Designing a minibinder for a YwqK family antitoxin

How can a small helical protein grip a surface of strands and loops where aromatic rings lie among charged and polar groups? It has to cover the rings while offering partners to the polar groups it takes away from water. That is the problem posed by this target, a toxin-antitoxin system YwqK family antitoxin from Verrucomicrobiales. All structures and binding outcomes here are computational estimates, and none has been measured.

Target sequence: MKTKLGAWLFLLPLILAACSQEPVQTVPYDELEWQQDVYLWKNEPFSGVAVALHEDGSKKGEYPFVEGRFDGVVREFWPNGQQSVETHFEKGQRHGSNRYWNEAGQLTKEQIYEHDRSVSVKKYEVKAEDSKGQPHGAVR

Starting binder, 66 residues: MTKEQEELLEKYGIKNITDLYKAVKAASRTLDEIKDKVSEEEYERIKNELYKLMKELEIAYFISPN

Predicted structure:
């Protein structure tokens, strides 16, 4: 597969987003300016989606905003393309599930929030060996 | 990423966007709490230091592999 196919892979998400949504202001995350809990774009509270990239150009994250505050589902990705974080925001506060994955695609943690209040935490064992003499995921 | 940036993320426990979000919220809360307790000059100085720190964390975070 040649450079043309690689360019297609980088362009495809942008094309799909344009076809599947109402017009949304999409900007690079590094164009936002933080001021006291509010994100600005060109000196105004930003509404839209900010995008960040890893050094290799792969997507690092998508960050939805309404009036300068996180609102919607934040998604982050490992450089290998596996989702690393899914965090639900409502009106600038965490509200709903927040999930974390390792680079192998295994869910490692889930936290449930109600307007920034943690109401539960579940951690999933992703094991190196440990046990009472067993080769499974028990900790010694 | 520089060794200093790595150490900064580790110092403030920044491993994902949620950690960065918490740091930003803490900075904002601190500014609100001190606004009426220090001089206007001291408030501005602390605010500028916090903004600088948050920007440094943001820069370090967005060049990290996560």

Each variant is made from the best design so far, called the reference, and compared with it. Mutations are always in the binder.

1. What effect does V24Q+D32R have on affinity for the target? Result: Predicted affinity increases greatly. In helix 2, Q24 keeps valine's contact with target W34 and adds a hydrogen bond to target Y39. D32 had no steady partner, whereas R32 forms a salt bridge with target D37. Binder S28 and E58 also gain hydrogen bonds to target D37 and Y29, respectively. Better polar pairing probably helps, though neither mutation is tested alone. This becomes the reference.

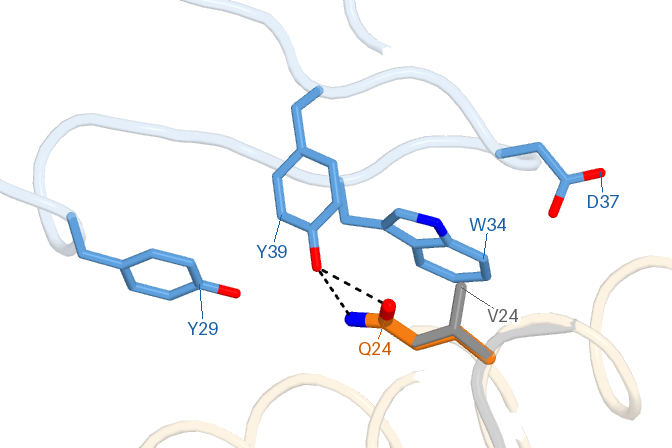
V24Q with target Y29, W34, D37 and Y39; close-ups show the old side chain in gray, the new in orange and target residues in blue. In every panel, a dashed line is a polar contact in that particular model; the discussion ignores those that don't recur across predictions.

2. Which tag fits N66Q: better, worse or tie? Result: Worse, by prediction. The binder's last residue, in a loop, rests against target W78 as asparagine but finds no steady partner as glutamine. Binder Y51 also loses its hydrogen bond to the backbone of target Q36, and binder F62 leaves target K60. These losses may outweigh a new backbone hydrogen bond from binder M1 to target E55. N66 stays.

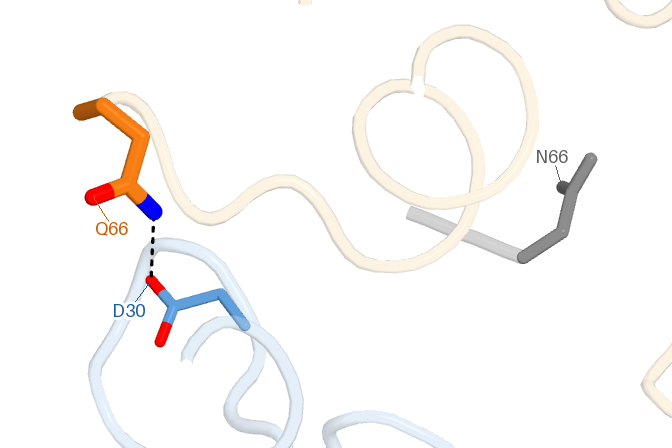
N66Q with target D30, the old binder laid onto the new pose.

3. Does K25R+L50F show enhanced affinity over the reference? Result: Yes, computed affinity is enhanced. In helix 2, R25 keeps lysine's salt bridge to target D37 and also reaches target D116 and the G92 backbone. Arginine's broad charged group suits such a cluster of oxygens. Position 50, in helix 3, has no steady target contact before or after, but an indirect contribution remains possible. Both mutations are carried forward.

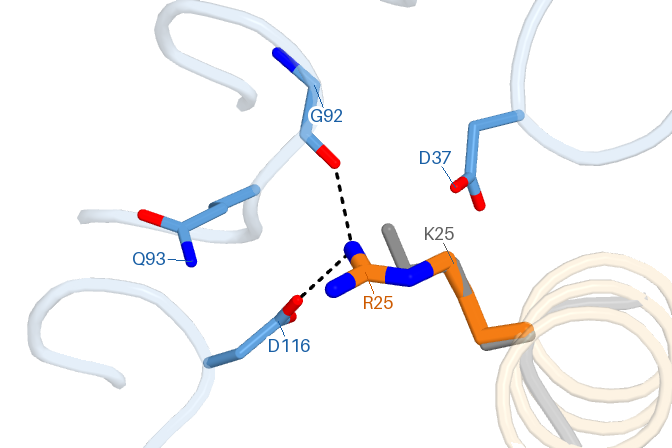
K25R with target D37, G92, Q93 and D116.

4. Does N66Q make this new reference a worse binder? Result: No, it is predicted to bind about the same. Either residue hydrogen-bonds to target K60 through its backbone, and this time glutamine also touches target W78. The effect of this terminal mutation seems to depend on its setting. It is not kept.

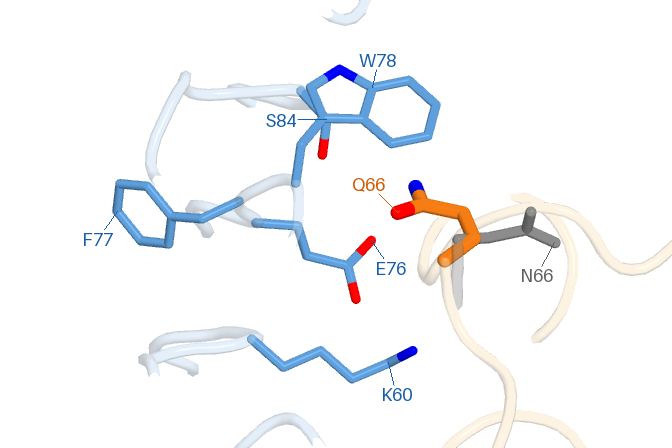
N66Q with target K60, E76, F77, W78 and S84.

5. How should F62Y+N66Q rank in binding the target? Result: Far below the reference in predicted binding. F62, in helix 3, nestles among target Y29, A52, K60 and Y63. Tyrosine loses Y63, meets target D30 and holds K60 by a backbone hydrogen bond instead, while Q66 only grazes the target. Since N66Q alone ties on this reference, the likely cause is the added hydroxyl, which may fit this largely nonpolar spot poorly. Both are dropped.

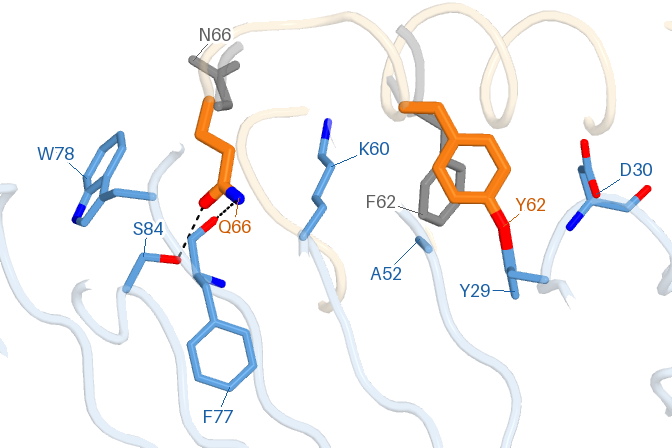
F62Y+N66Q with target Y29, D30, A52, K60 and W78.

6. What does Q24Y+Y51H do to affinity? Result: Modelled affinity decreases sharply. Y24 touches target W34 and D37 but lacks glutamine's hydrogen bond to target Y39. In helix 3, Y51 lay along target W34, Q35 and Q36, whereas H51 engages only W34, including a hydrogen bond to its backbone. The binder also sits differently, so blame is hard to divide. The reference stands.

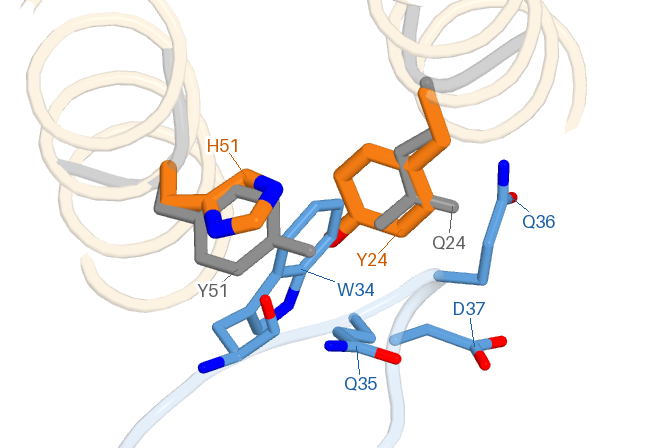
Q24Y+Y51H with target W34, Q35, Q36 and D37, the old binder laid onto the new pose.

7. Is N16D better, worse or a tie? Result: Far worse in predicted binding. In the loop before helix 2, N16 touches target V85 and Y100, while aspartate keeps only V85. Hydrogen bonds from binder R25, E58 and N66 disappear too. The two side chains are similar in shape, so the new negative charge may be what unsettles the interface. N16 stays.

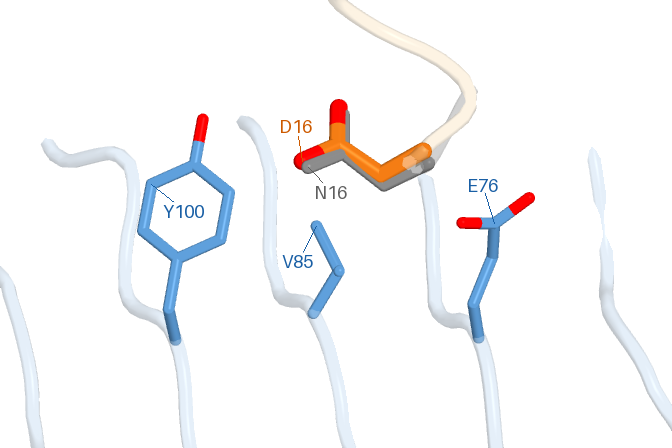
N16D with target E76, V85 and Y100.

8. Does N16T+N66Q enhance affinity? Result: No, predicted affinity is diminished. T16 merely brushes target E76, V85 and Y100, and binder R25 loses its hydrogen bond to the target G92 backbone. Q66 makes the same contacts as in variant 4, a tie, which points to position 16. Branched threonine may fit there less well than asparagine. Neither mutation is kept.

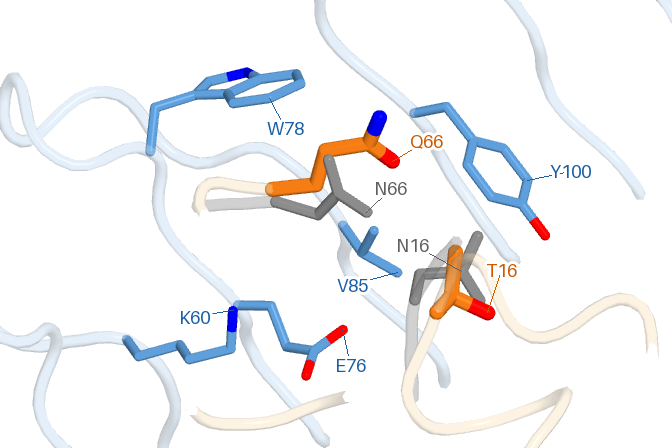
N16T+N66Q with target K60, E76, W78, V85 and Y100.

9. Where does T18I rank against the reference? Result: Above it in computed binding. In helix 2, T18 only skims target T87 and Y100, whereas I18 settles against target T87 and F89. Isoleucine keeps threonine's branching but is larger and nonpolar, which probably lets it cover the F89 ring. This becomes the reference.

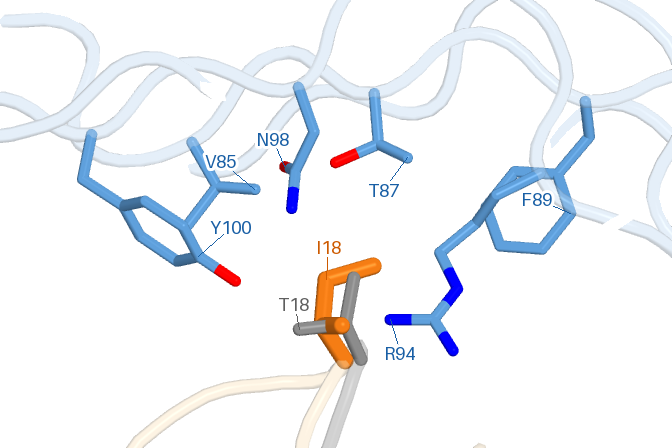
T18I with target V85, T87, F89 and Y100.

10. Is the binder worse after Y51I? Result: No, it is expected to bind about the same. Isoleucine gives up tyrosine's contacts with target Q35 and Q36 but stays against target W34, suggesting that nonpolar contact with the tryptophan is enough here. Y51 is retained.

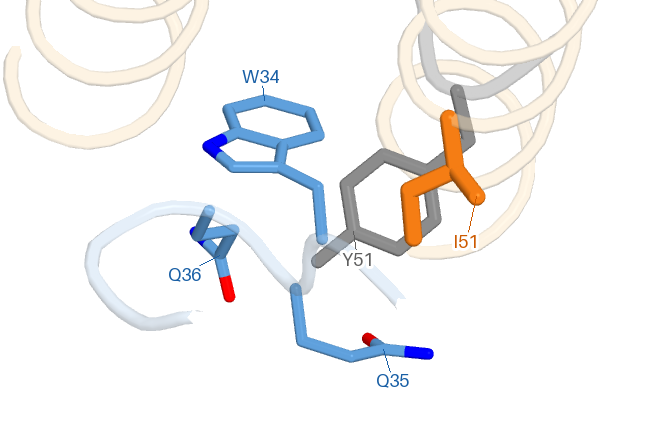
Y51I with target W34, Q35 and Q36.

11. How does M1Y+F62S affect affinity? Result: Predicted affinity decreases greatly. Position 1, in a loop, has no steady target contact either way. Small, polar S62 gives up the ring's contacts with target Y29, A52, K60 and Y63 and scarcely reaches target D30. Binder Y21 also loses its hydrogen bonds. The missing ring is the likelier cause, though it is not isolated. Both are dropped.

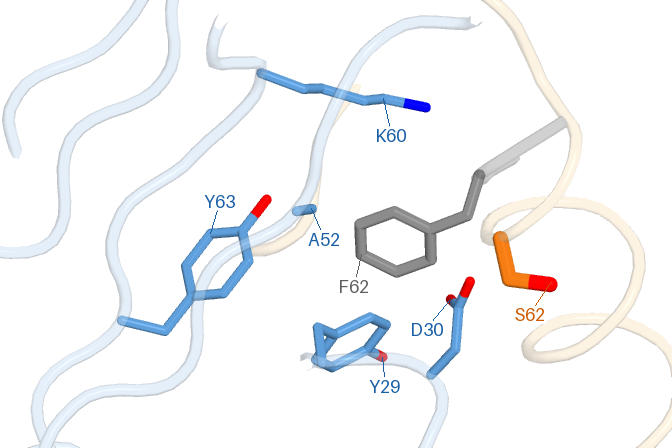
F62S with target Y29, D30, A52, K60 and Y63.

12. Should Q24M be tagged better, worse or tie? Result: A predicted tie. Methionine keeps the contact with target W34 and replaces the hydrogen bond to target Y39 with packing. Binder Y21 gains contact with both rings but lets go of target R94 and D116. New nonpolar contact may offset the lost hydrogen bonds. Q24 stays.

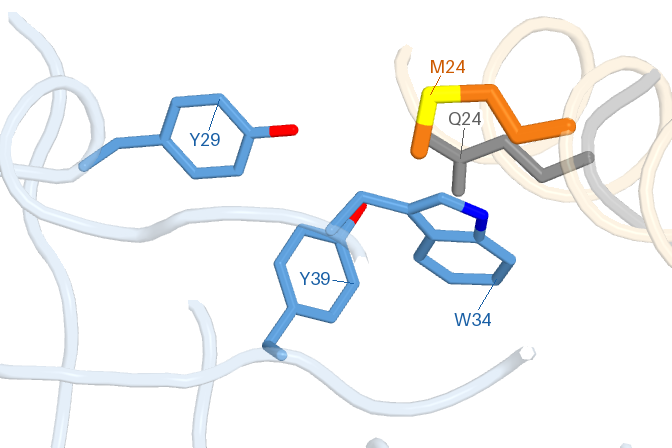
Q24M with target Y29, W34 and Y39.

13. Does R32H show enhanced affinity? Result: No, modelled affinity is comparable. Shorter, mostly uncharged histidine loses the salt bridge to target D37 and finds no steady replacement. That bridge therefore seems dispensable in this reference, even though it arrived with the large gain of variant 1. R32 is retained.

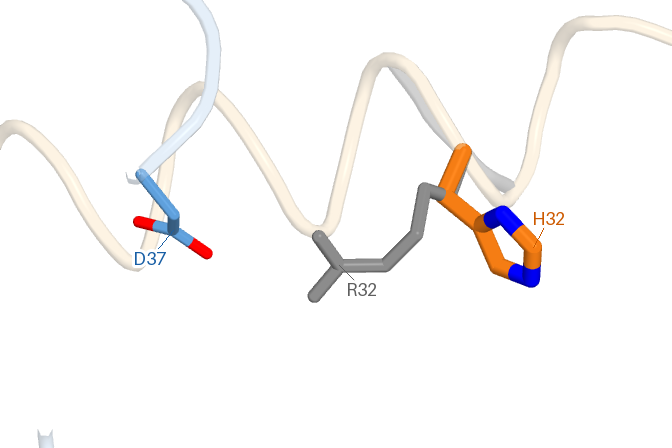
R32H with target D37.

14. Is the binder worse after E58V? Result: Yes, it is predicted to bind worse. In helix 3, E58 both leans on target Y29 and hydrogen-bonds to it. Valine keeps the contact, but its side chain cannot partner a hydroxyl, and binder F62 slips from target K60. The lost hydrogen bond is a plausible cause. E58 stays.

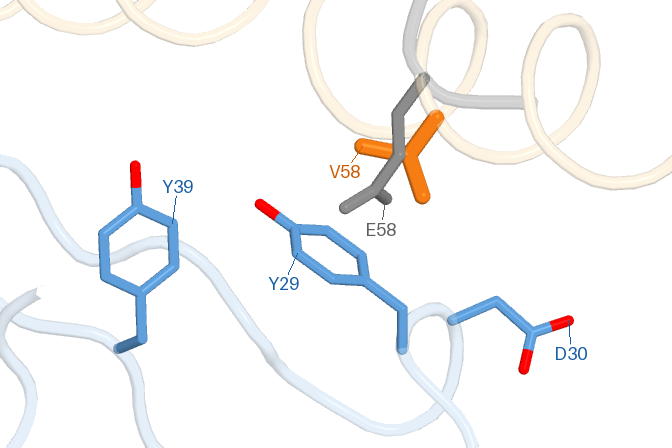
E58V with target Y29, D30 and Y39.

15. How should L9V+Y21S be ranked? Result: Far below the reference in predicted binding. No reliable bound arrangement emerges, so the new contacts are unknown. L9, in helix 1, had no steady target contact. Y21, in helix 2, lay against target F70, F89 and R94 and hydrogen-bonded to target D116 and the G92 backbone. Serine is probably too short for this role, though L9V could also affect the fold. Neither is kept.

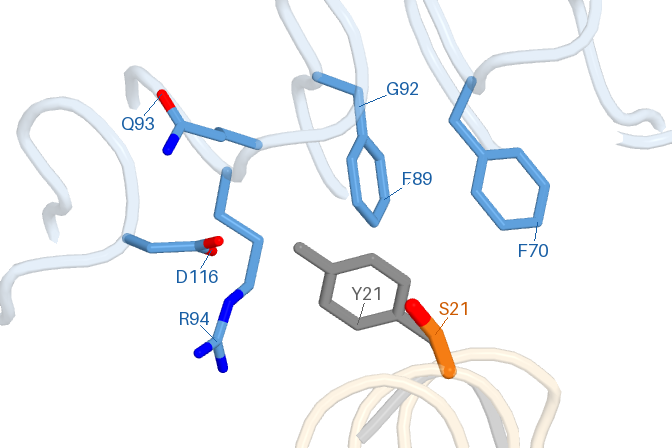
Y21S with target F70, F89, G92, R94 and D116.

16. What effect does E6R+Y51F have on affinity? Result: No discernible effect is predicted. Position 6, in helix 1, has no steady target partner with either charge. F51 preserves the contacts with target W34, Q35 and Q36, so the tyrosine hydroxyl appears unnecessary, as variant 10 also suggests. The reference is unchanged.

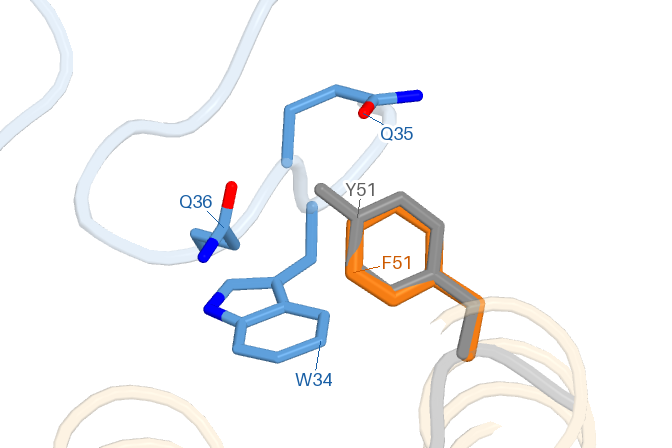
Y51F with target W34, Q35 and Q36.

17. Is K22D+P65K better, worse or a tie? Result: A tie in computed binding. In helix 2, D22 replaces a like charge beside target R94 with a salt bridge. Loop position 65 only grazes the target either way. Meanwhile binder Y21 loses target R94 and D116, and binder Y61 loses its backbone hydrogen bond to target K60, which may cancel any benefit. Neither mutation is kept.

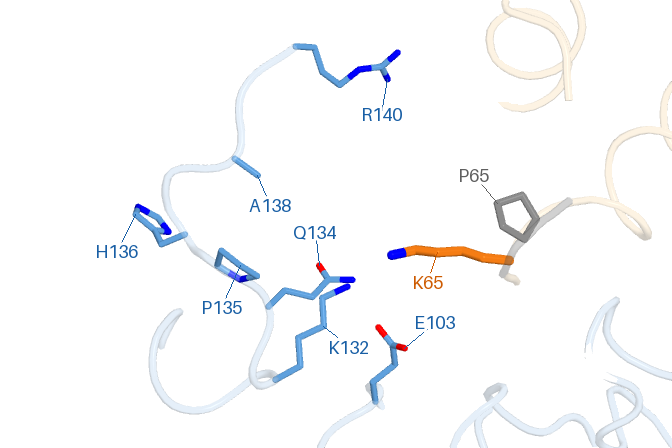
P65K with target P135, H136, A138 and R140.

The best design overall carries V24Q+D32R+K25R+L50F+T18I. It is predicted to bind far better than the start, and its interface is modelled with confidence.

Final sequence: MTKEQEELLEKYGIKNIIDLYKAQRAASRTLREIKDKVSEEEYERIKNEFYKLMKELEIAYFISPN

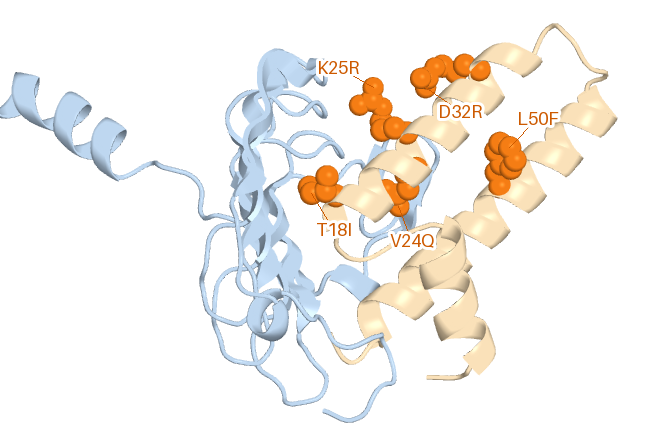
The final complex, with the target pale blue, the binder pale orange and side chains that differ from the start as orange spheres.

What does this target want from a binder? The predictions favor aromatic anchors on helices 2 and 3: tyrosine at 21, against target F70 and F89, and phenylalanine at 62, among target Y29, A52 and Y63. They also favor nonpolar isoleucine at 18, asparagine at 16 and glutamate at 58 to hydrogen-bond with target Y29. Arginine at 25 appears to suit target D116 and the G92 backbone, though it is tested only alongside L50F.

Around target W34 the predictions allow more choice: glutamine or methionine at binder position 24, and tyrosine, phenylalanine or isoleucine at 51. A salt bridge from position 22 or 32 does not guarantee a predicted gain. Judging partly from paired mutations, the predictions disfavor serine at either anchor, tyrosine at 62, aspartate or threonine at 16, valine at 58 and the combination Q24Y+Y51H.